How do you cover a greasy protein surface while also satisfying the charges and backbone groups around it? That is the problem posed by this target, an IclR family transcriptional regulator from an unclassified Marinobacter, where leucines, valines and aromatic rings lie beside lysines and glutamates. The binder is a 69-residue miniprotein that meets the site with two helices.

Target sequence: MYRLVRALKDLGLLRQPLSRGPVYPGPELLSWGELIREALDNIAHMHLLDMAETLKDSFFLMVPDGFQVLCLDIVDGQNPARSYTRRKGDRIPFGIGQASIAILSFMSEHEQAHILDHNEPAFLRARGITRRRVREAIANCQHLEITCGVEESDPPEFTGLAVPVFGKERKPVAALSCCLRRSRLSDDHYDKLTKALLTSARAISHNLFDSVEPTR

Starting binder: SSSSGELSDEFLKELYEKIINVRELFKEYDKVKKTDDEEEKQKIKPMLLDAFNKMQTEFSIFIDYLNSN

Modelled complex:
């Protein structure tokens, strides 16, 4: 344990500013994250633009970052909306919001359990979201590959949908999310949003991860 | 339900291997970044994204463990 921690500090992947104080992500880890997120957004941004122009609502690229989801990009159509995420760079604990459920649903059971253990006080206190409701949302999303999150926790005038973007081995690398006024969500609009989100997520995944890879 | 449970030797070994993989891909990207080969730059970035994403949650679990114990 000590040797691993020391090695990670020497590589700049951990830092401990105060002797015997908390350990944090190091500057090298943060620089890796910045580069990687730029690569994803370069591909995803045009999909957000196309959906916002076509469907008029707000569209979001959300990525996992530890025990939270990070808003990497936002594109507004003519009818912009905000609920949990206000600006690029906002962080939302896993358990809150549709994008977090879309990503969490396809993490391993070990990762899900650990994240829920860590975050339950936050999502319970913030929105009254119970662990049971999050697990129900996960199960639904695993079946449908689309989610509204824990809907009853939303402000009554807003709603949203999110889908996972898969990397290799169906590991989630992001979520595409939308937010809109509930009055705009007819059955026809729901079908259009669902099709656009799923189509774009699959196209992003294909563009990123179905390039030629060396075989063994 | 507690996040203070022990981390297995298998978890720590797998985490270390994932960290080394990310570091090796980052080194390769640094070499390609100095070239005009845009196609190779675009191939390496998704590989970095995939490797980093597979590693980052487990690394966060490890940091949480260190700060809880």

Every structure and effect on binding described here comes from computation rather than experiment. Each variant mutates the template, the best binder so far, and replaces it only if predicted to bind better.

## Variant 1

Binder Val22 touches target Trp32, while binder Asn67 rests against target Pro22 and hydrogen-bonds to the backbone of target Val23. What do Val22Ala and Asn67Ile do?

Prediction: The variant is far less likely to bind, by the model. It cannot be placed reliably on the target, so its contacts offer no explanation, though an isoleucine side chain cannot form hydrogen bonds.

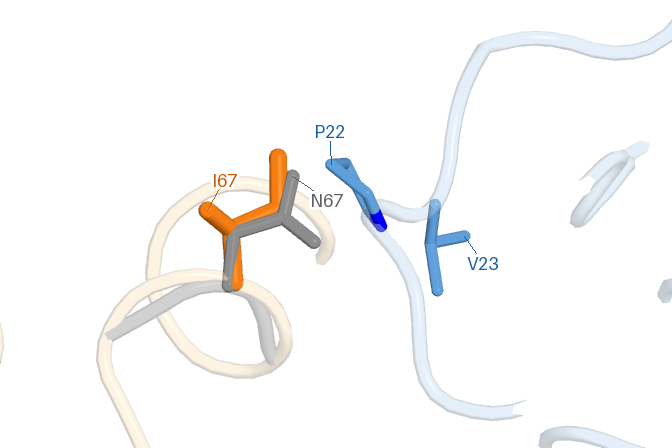
Asn67Ile, overlaid on the template's pose near target Pro22 and Val23, with the old side chain gray, the new one orange and target residues blue. Dashes in these pictures mark polar contacts in a single prediction; the text counts only contacts that most of the models share.

## Variant 2

Binder Gln42 has no stable partner, and binder Pro46 leans on target Leu208 and Phe209. How do Gln42Lys and Pro46Gly fare?

Prediction: This pair is predicted to bind better and joins the template. Lys42 hydrogen-bonds to target Asn207, including its backbone, while Gly46 only grazes proline's former partners. The new bonds may outweigh the lost packing.

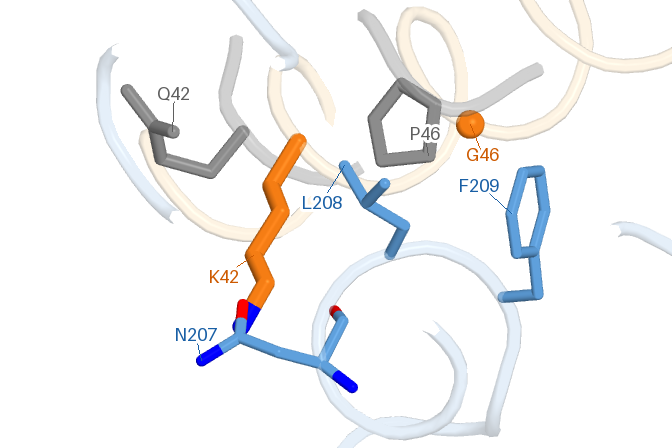
Gln42Lys and Pro46Gly beside target Asn207, Leu208 and Phe209.

## Variant 3

Binder Phe26 lies against target Trp32 and Leu35, and binder Asp50 against target Lys168. What follows from Phe26Tyr and Asp50Tyr?

Prediction: Modelled binding is far worse. Tyr26 keeps both partners, and Tyr50 adds target Phe209 and a hydrogen bond to Glu169. However, binder Met55 and Ile61 lose target Trp32 and Phe67, respectively, so the bulk at 50 may displace the second helix.

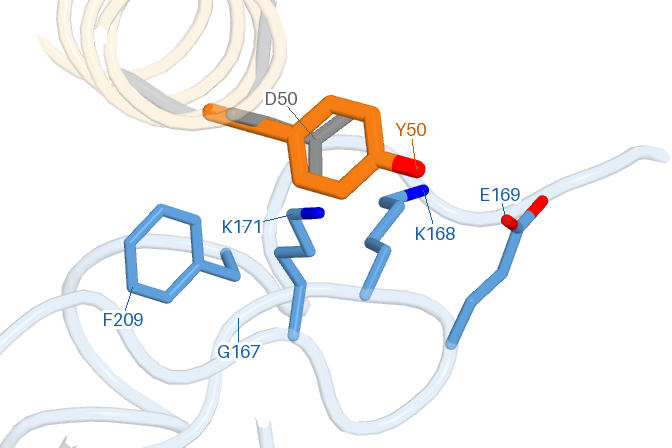
Asp50Tyr among target Lys168, Glu169 and Phe209.

## Variant 4

Binder Lys42 bonds to target Asn207, and binder Phe59 nestles among target leucines 8, 13, 14 and 29. What about Lys42Tyr with Phe59Lys?

Prediction: By the model, binding is much less likely. Tyr42 loses the hydrogen bonds, and Lys59 retains only target Leu29. Placing a charge among leucines is probably costly.

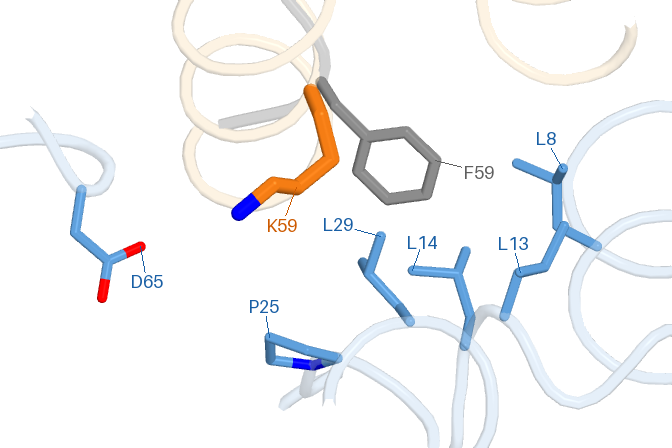
Phe59Lys with target Leu8, Leu13, Leu14 and Leu29.

## Variant 5

Val22Ala shortens a side chain touching target Trp32, and Phe59Gln puts a neutral amide among those same leucines. How does this compare with the template?

Prediction: It is predicted to bind far worse. Ala22 still reaches target Trp32, but Gln59 keeps only target Leu29. Both replacements at 59 suggest that this pocket needs a large nonpolar group, although neither is tested alone.

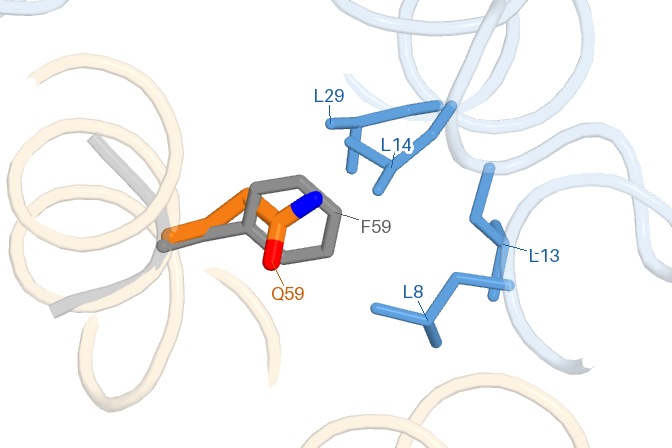
Phe59Gln with target Leu8, Leu13, Leu14 and Leu29.

## Variant 6

Binder Ile63 contacts target Leu14 and Pro25, and binder Asp64 contacts target Phe67. What happens with Ile63Phe and Asp64Ile?

Prediction: The model finds binding far less likely. Phe63 adds target Val23 and Tyr24, and Ile64 keeps its partner, but binder Phe59 and Ile61 lose target Leu13 and Phe67, respectively. The larger ring may disturb its neighbours' fit.

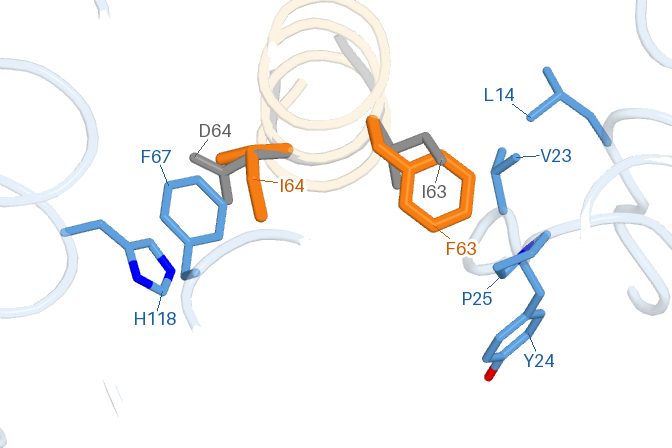
Ile63Phe and Asp64Ile near target Leu14, Val23, Tyr24, Pro25 and Phe67.

## Variant 7

Binder Gly5, in a loop, makes no lasting contact, while binder Phe26 touches target Trp32 and Leu35. What do Gly5Arg and Phe26Tyr bring?

Prediction: The variant is more likely to bind, by the model, and becomes the template. Arg5 meets target His114 and forms a salt bridge with target Asp117, despite nearing the target's positive Arg131. Tyr26 keeps the same partners, so the salt bridge is a plausible but unproven cause.

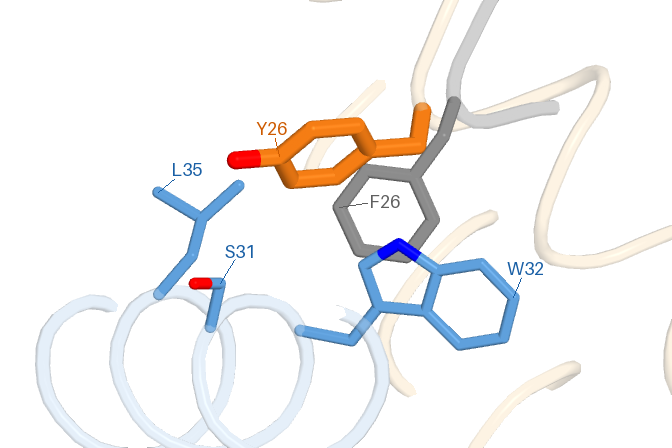
Phe26Tyr beside target Ser31, Trp32 and Leu35.

## Variant 8

Binder Ile19 touches target Leu8 and Trp32; binder Phe62, target Met1, Leu4 and Leu8; and binder Asn67, target Pro22 and Val23. How do Ile19Leu, Phe62Trp and Asn67Gln fare?

Prediction: Computed binding is worse. Gln67 preserves the backbone hydrogen bond, but Leu19 loses target Trp32, Trp62 trades target Met1 for Val5 and Leu14, and binder Arg5 disengages. Shape seems to matter even when chemistry is conserved.

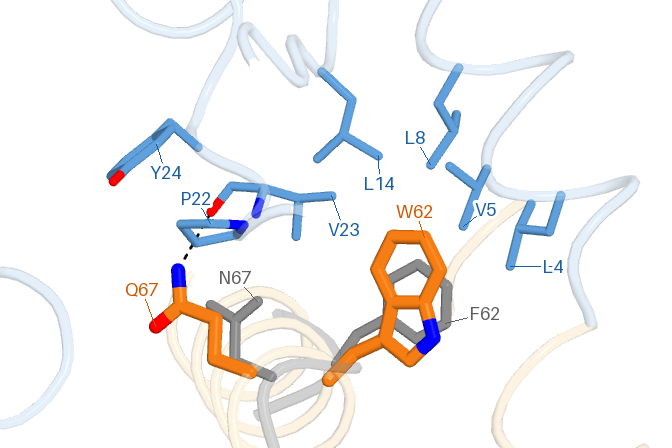
Phe62Trp and Asn67Gln with target Leu4, Val5, Leu8, Leu14, Pro22 and Val23.

## Variant 9

Binder Asn53 hydrogen-bonds to the backbone of target Pro172, and binder Ile61 touches target Phe67, Glu111 and His114. What comes of Asn53Ser and Ile61Tyr?

Prediction: This variant is predicted to bind worse. Ser53 loses the bond, probably because it is too short, and Tyr61 holds only target His114, which binder Arg5 no longer touches.

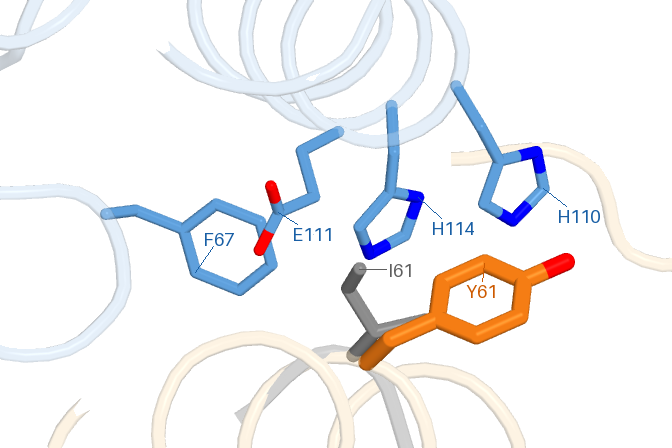
Ile61Tyr near target Phe67, Glu111 and His114.

## Variant 10

Binder Tyr26 contacts target Trp32 and Leu35; binder Asp50, target Lys168 and Phe209; and binder Thr57, target Glu111. What do Tyr26Phe, Asp50Asn and Thr57Gly change?

Prediction: Binding becomes much less likely, by the model. Phe26 adds target Ile36, but Asn50 and Gly57 hardly reach the target, and binder Arg5 lets go. Lost packing and glycine's tendency to loosen helices may both contribute.

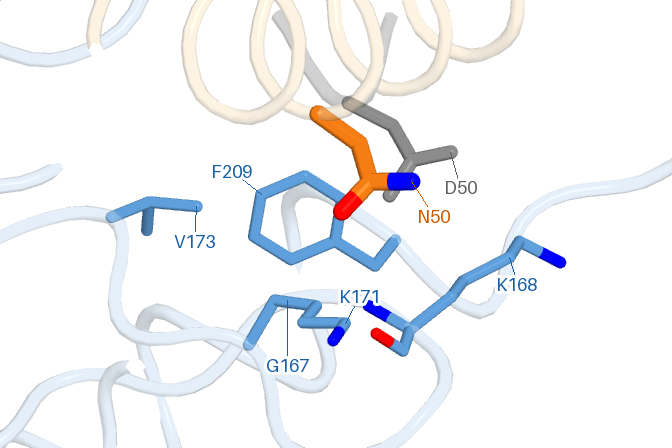
Asp50Asn among target Gly167, Lys168, Lys171 and Phe209.

## Variant 11

Binder Tyr26 and Phe52 both touch target Trp32, with Phe52 also covering target Gly33 and Ile36. Binder Ile63 meets target Leu14 and Pro25. What about Tyr26Phe, Phe52Ile and Ile63Tyr?

Prediction: The trio is predicted to bind far worse. Phe26 keeps its partners and Tyr63 gains a hydrogen bond to target Val23's backbone, but Ile52 loses target Gly33 and binder Arg5 detaches. A ring may suit position 52 better than 63.

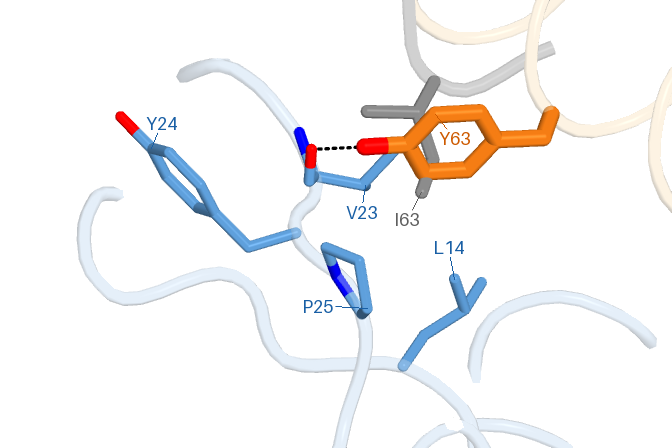
Ile63Tyr beside target Leu14, Val23, Tyr24 and Pro25.

## Variant 12

Binder Tyr29 touches target Leu35, binder Asn53 bonds to target Pro172, and binder Lys54 forms a salt bridge with target Glu169. How do Tyr29Phe, Asn53Gln and Lys54Met fare?

Prediction: Modelled binding is much worse. Phe29 keeps its contact, but the hydrogen bond and salt bridge both disappear. Since serine and glutamine each miss the backbone, that bond appears to need asparagine's reach.

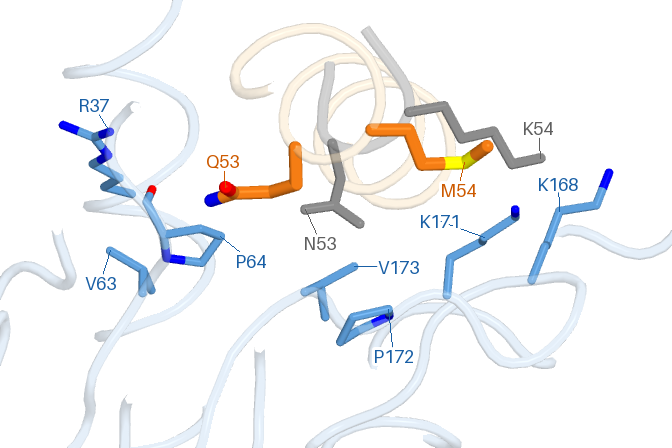
Asn53Gln and Lys54Met near target Lys171, Pro172 and Val173.

## Variant 13

Binder Lys42 bonds to target Asn207, while binder Glu58 sits near the similarly charged target Glu111. What follows from Lys42Arg and Glu58Tyr?

Prediction: The model makes this variant less likely to bind. Tyr58 settles against target Glu111, but Arg42 loses the hydrogen bond and some packing elsewhere slips. These losses may outweigh any relief from repulsion.

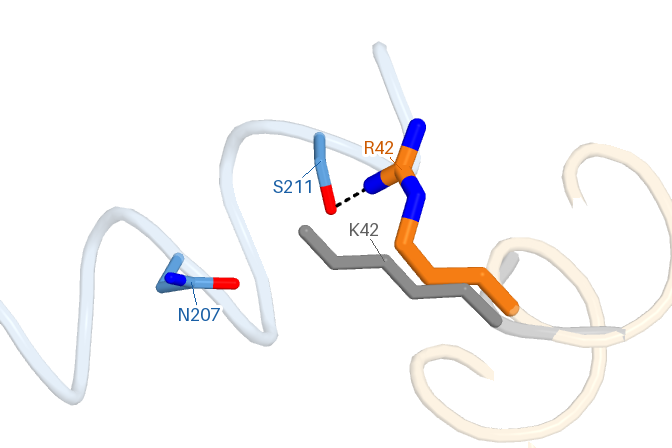
Lys42Arg beside target Asn207 and Ser211.

## Variant 14

Binder Leu49 touches target Ile36, Val173 and Phe209; binder Phe52, target Trp32, Gly33 and Ile36; and binder Leu66, target Met1, Val5 and Val23. What do Leu49Ile, Phe52Tyr and Leu66Val do?

Prediction: The variant is predicted to bind better, and all three mutations enter the template. Tyr52 keeps the ring's partners, while Ile49 gives up target Val173 and Val66 gives up target Met1. Binder Gln56 gains a hydrogen bond to target Gly66's backbone, and binder Ile63 reaches target Val23. The helix may sit more comfortably, though the contacts single out no cause.

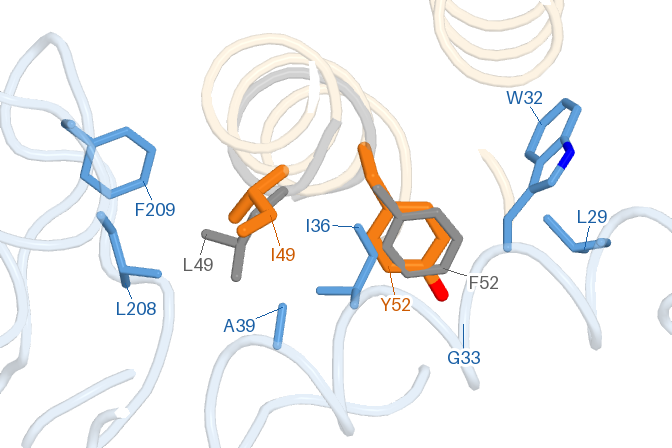
Leu49Ile and Phe52Tyr with target Trp32, Gly33, Ile36 and Phe209.

## Variant 15

Binder Glu14 has no consistent partner, and binder Ser60 rests on target Gly66 and Phe67. What about Glu14Asp and Ser60Ala?

Prediction: Computed binding is essentially unchanged, so the template stays. Asp14 remains unengaged and Ala60 keeps both contacts, suggesting that serine's hydroxyl adds little.

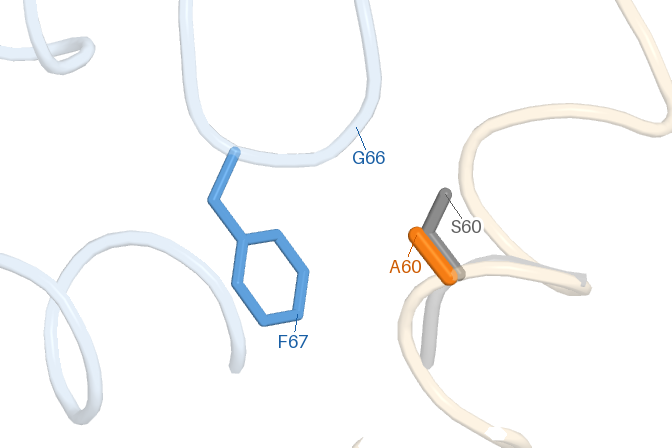
Ser60Ala beside target Gly66 and Phe67.

## What this target wants

The best design is variant 14, which carries Gly5Arg, Phe26Tyr, Gln42Lys, Pro46Gly, Leu49Ile, Phe52Tyr and Leu66Val. It is predicted to bind far better than the starting binder.

Final binder: SSSSRELSDEFLKELYEKIINVRELYKEYDKVKKTDDEEEKKKIKGMLIDAYNKMQTEFSIFIDYVNSN

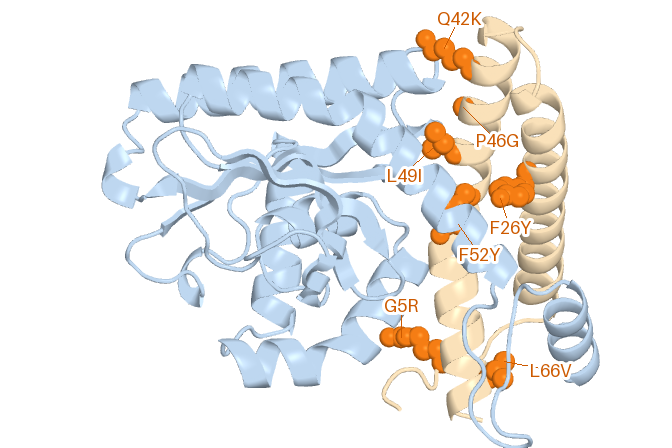
The final complex, with the target pale blue, the binder pale orange and side chains that differ from the start as orange spheres.

Because mutations always come in groups, each position's preference is an inference. The predictions favor a closely fitted nonpolar core on the binder: Phe59 among the target's leucines, rings at 26 and 52 against target Trp32, Phe62 near the target's N-terminus, and branched aliphatic side chains at 19, 49, 63 and 66. Position 60 accepts either serine or alanine.

Around that core, they favor polar groups of suitable reach: Arg5 toward target Asp117, Lys42 toward target Asn207, Asp50 beside target Lys168, Asn53 at target Pro172's backbone, and Lys54 toward target Glu169. They disfavor designs with polar residues at 59, rings at 50, 61 or 63, or a longer or shorter side chain at 53, and they warn against gaining contacts at one position at its neighbours' expense.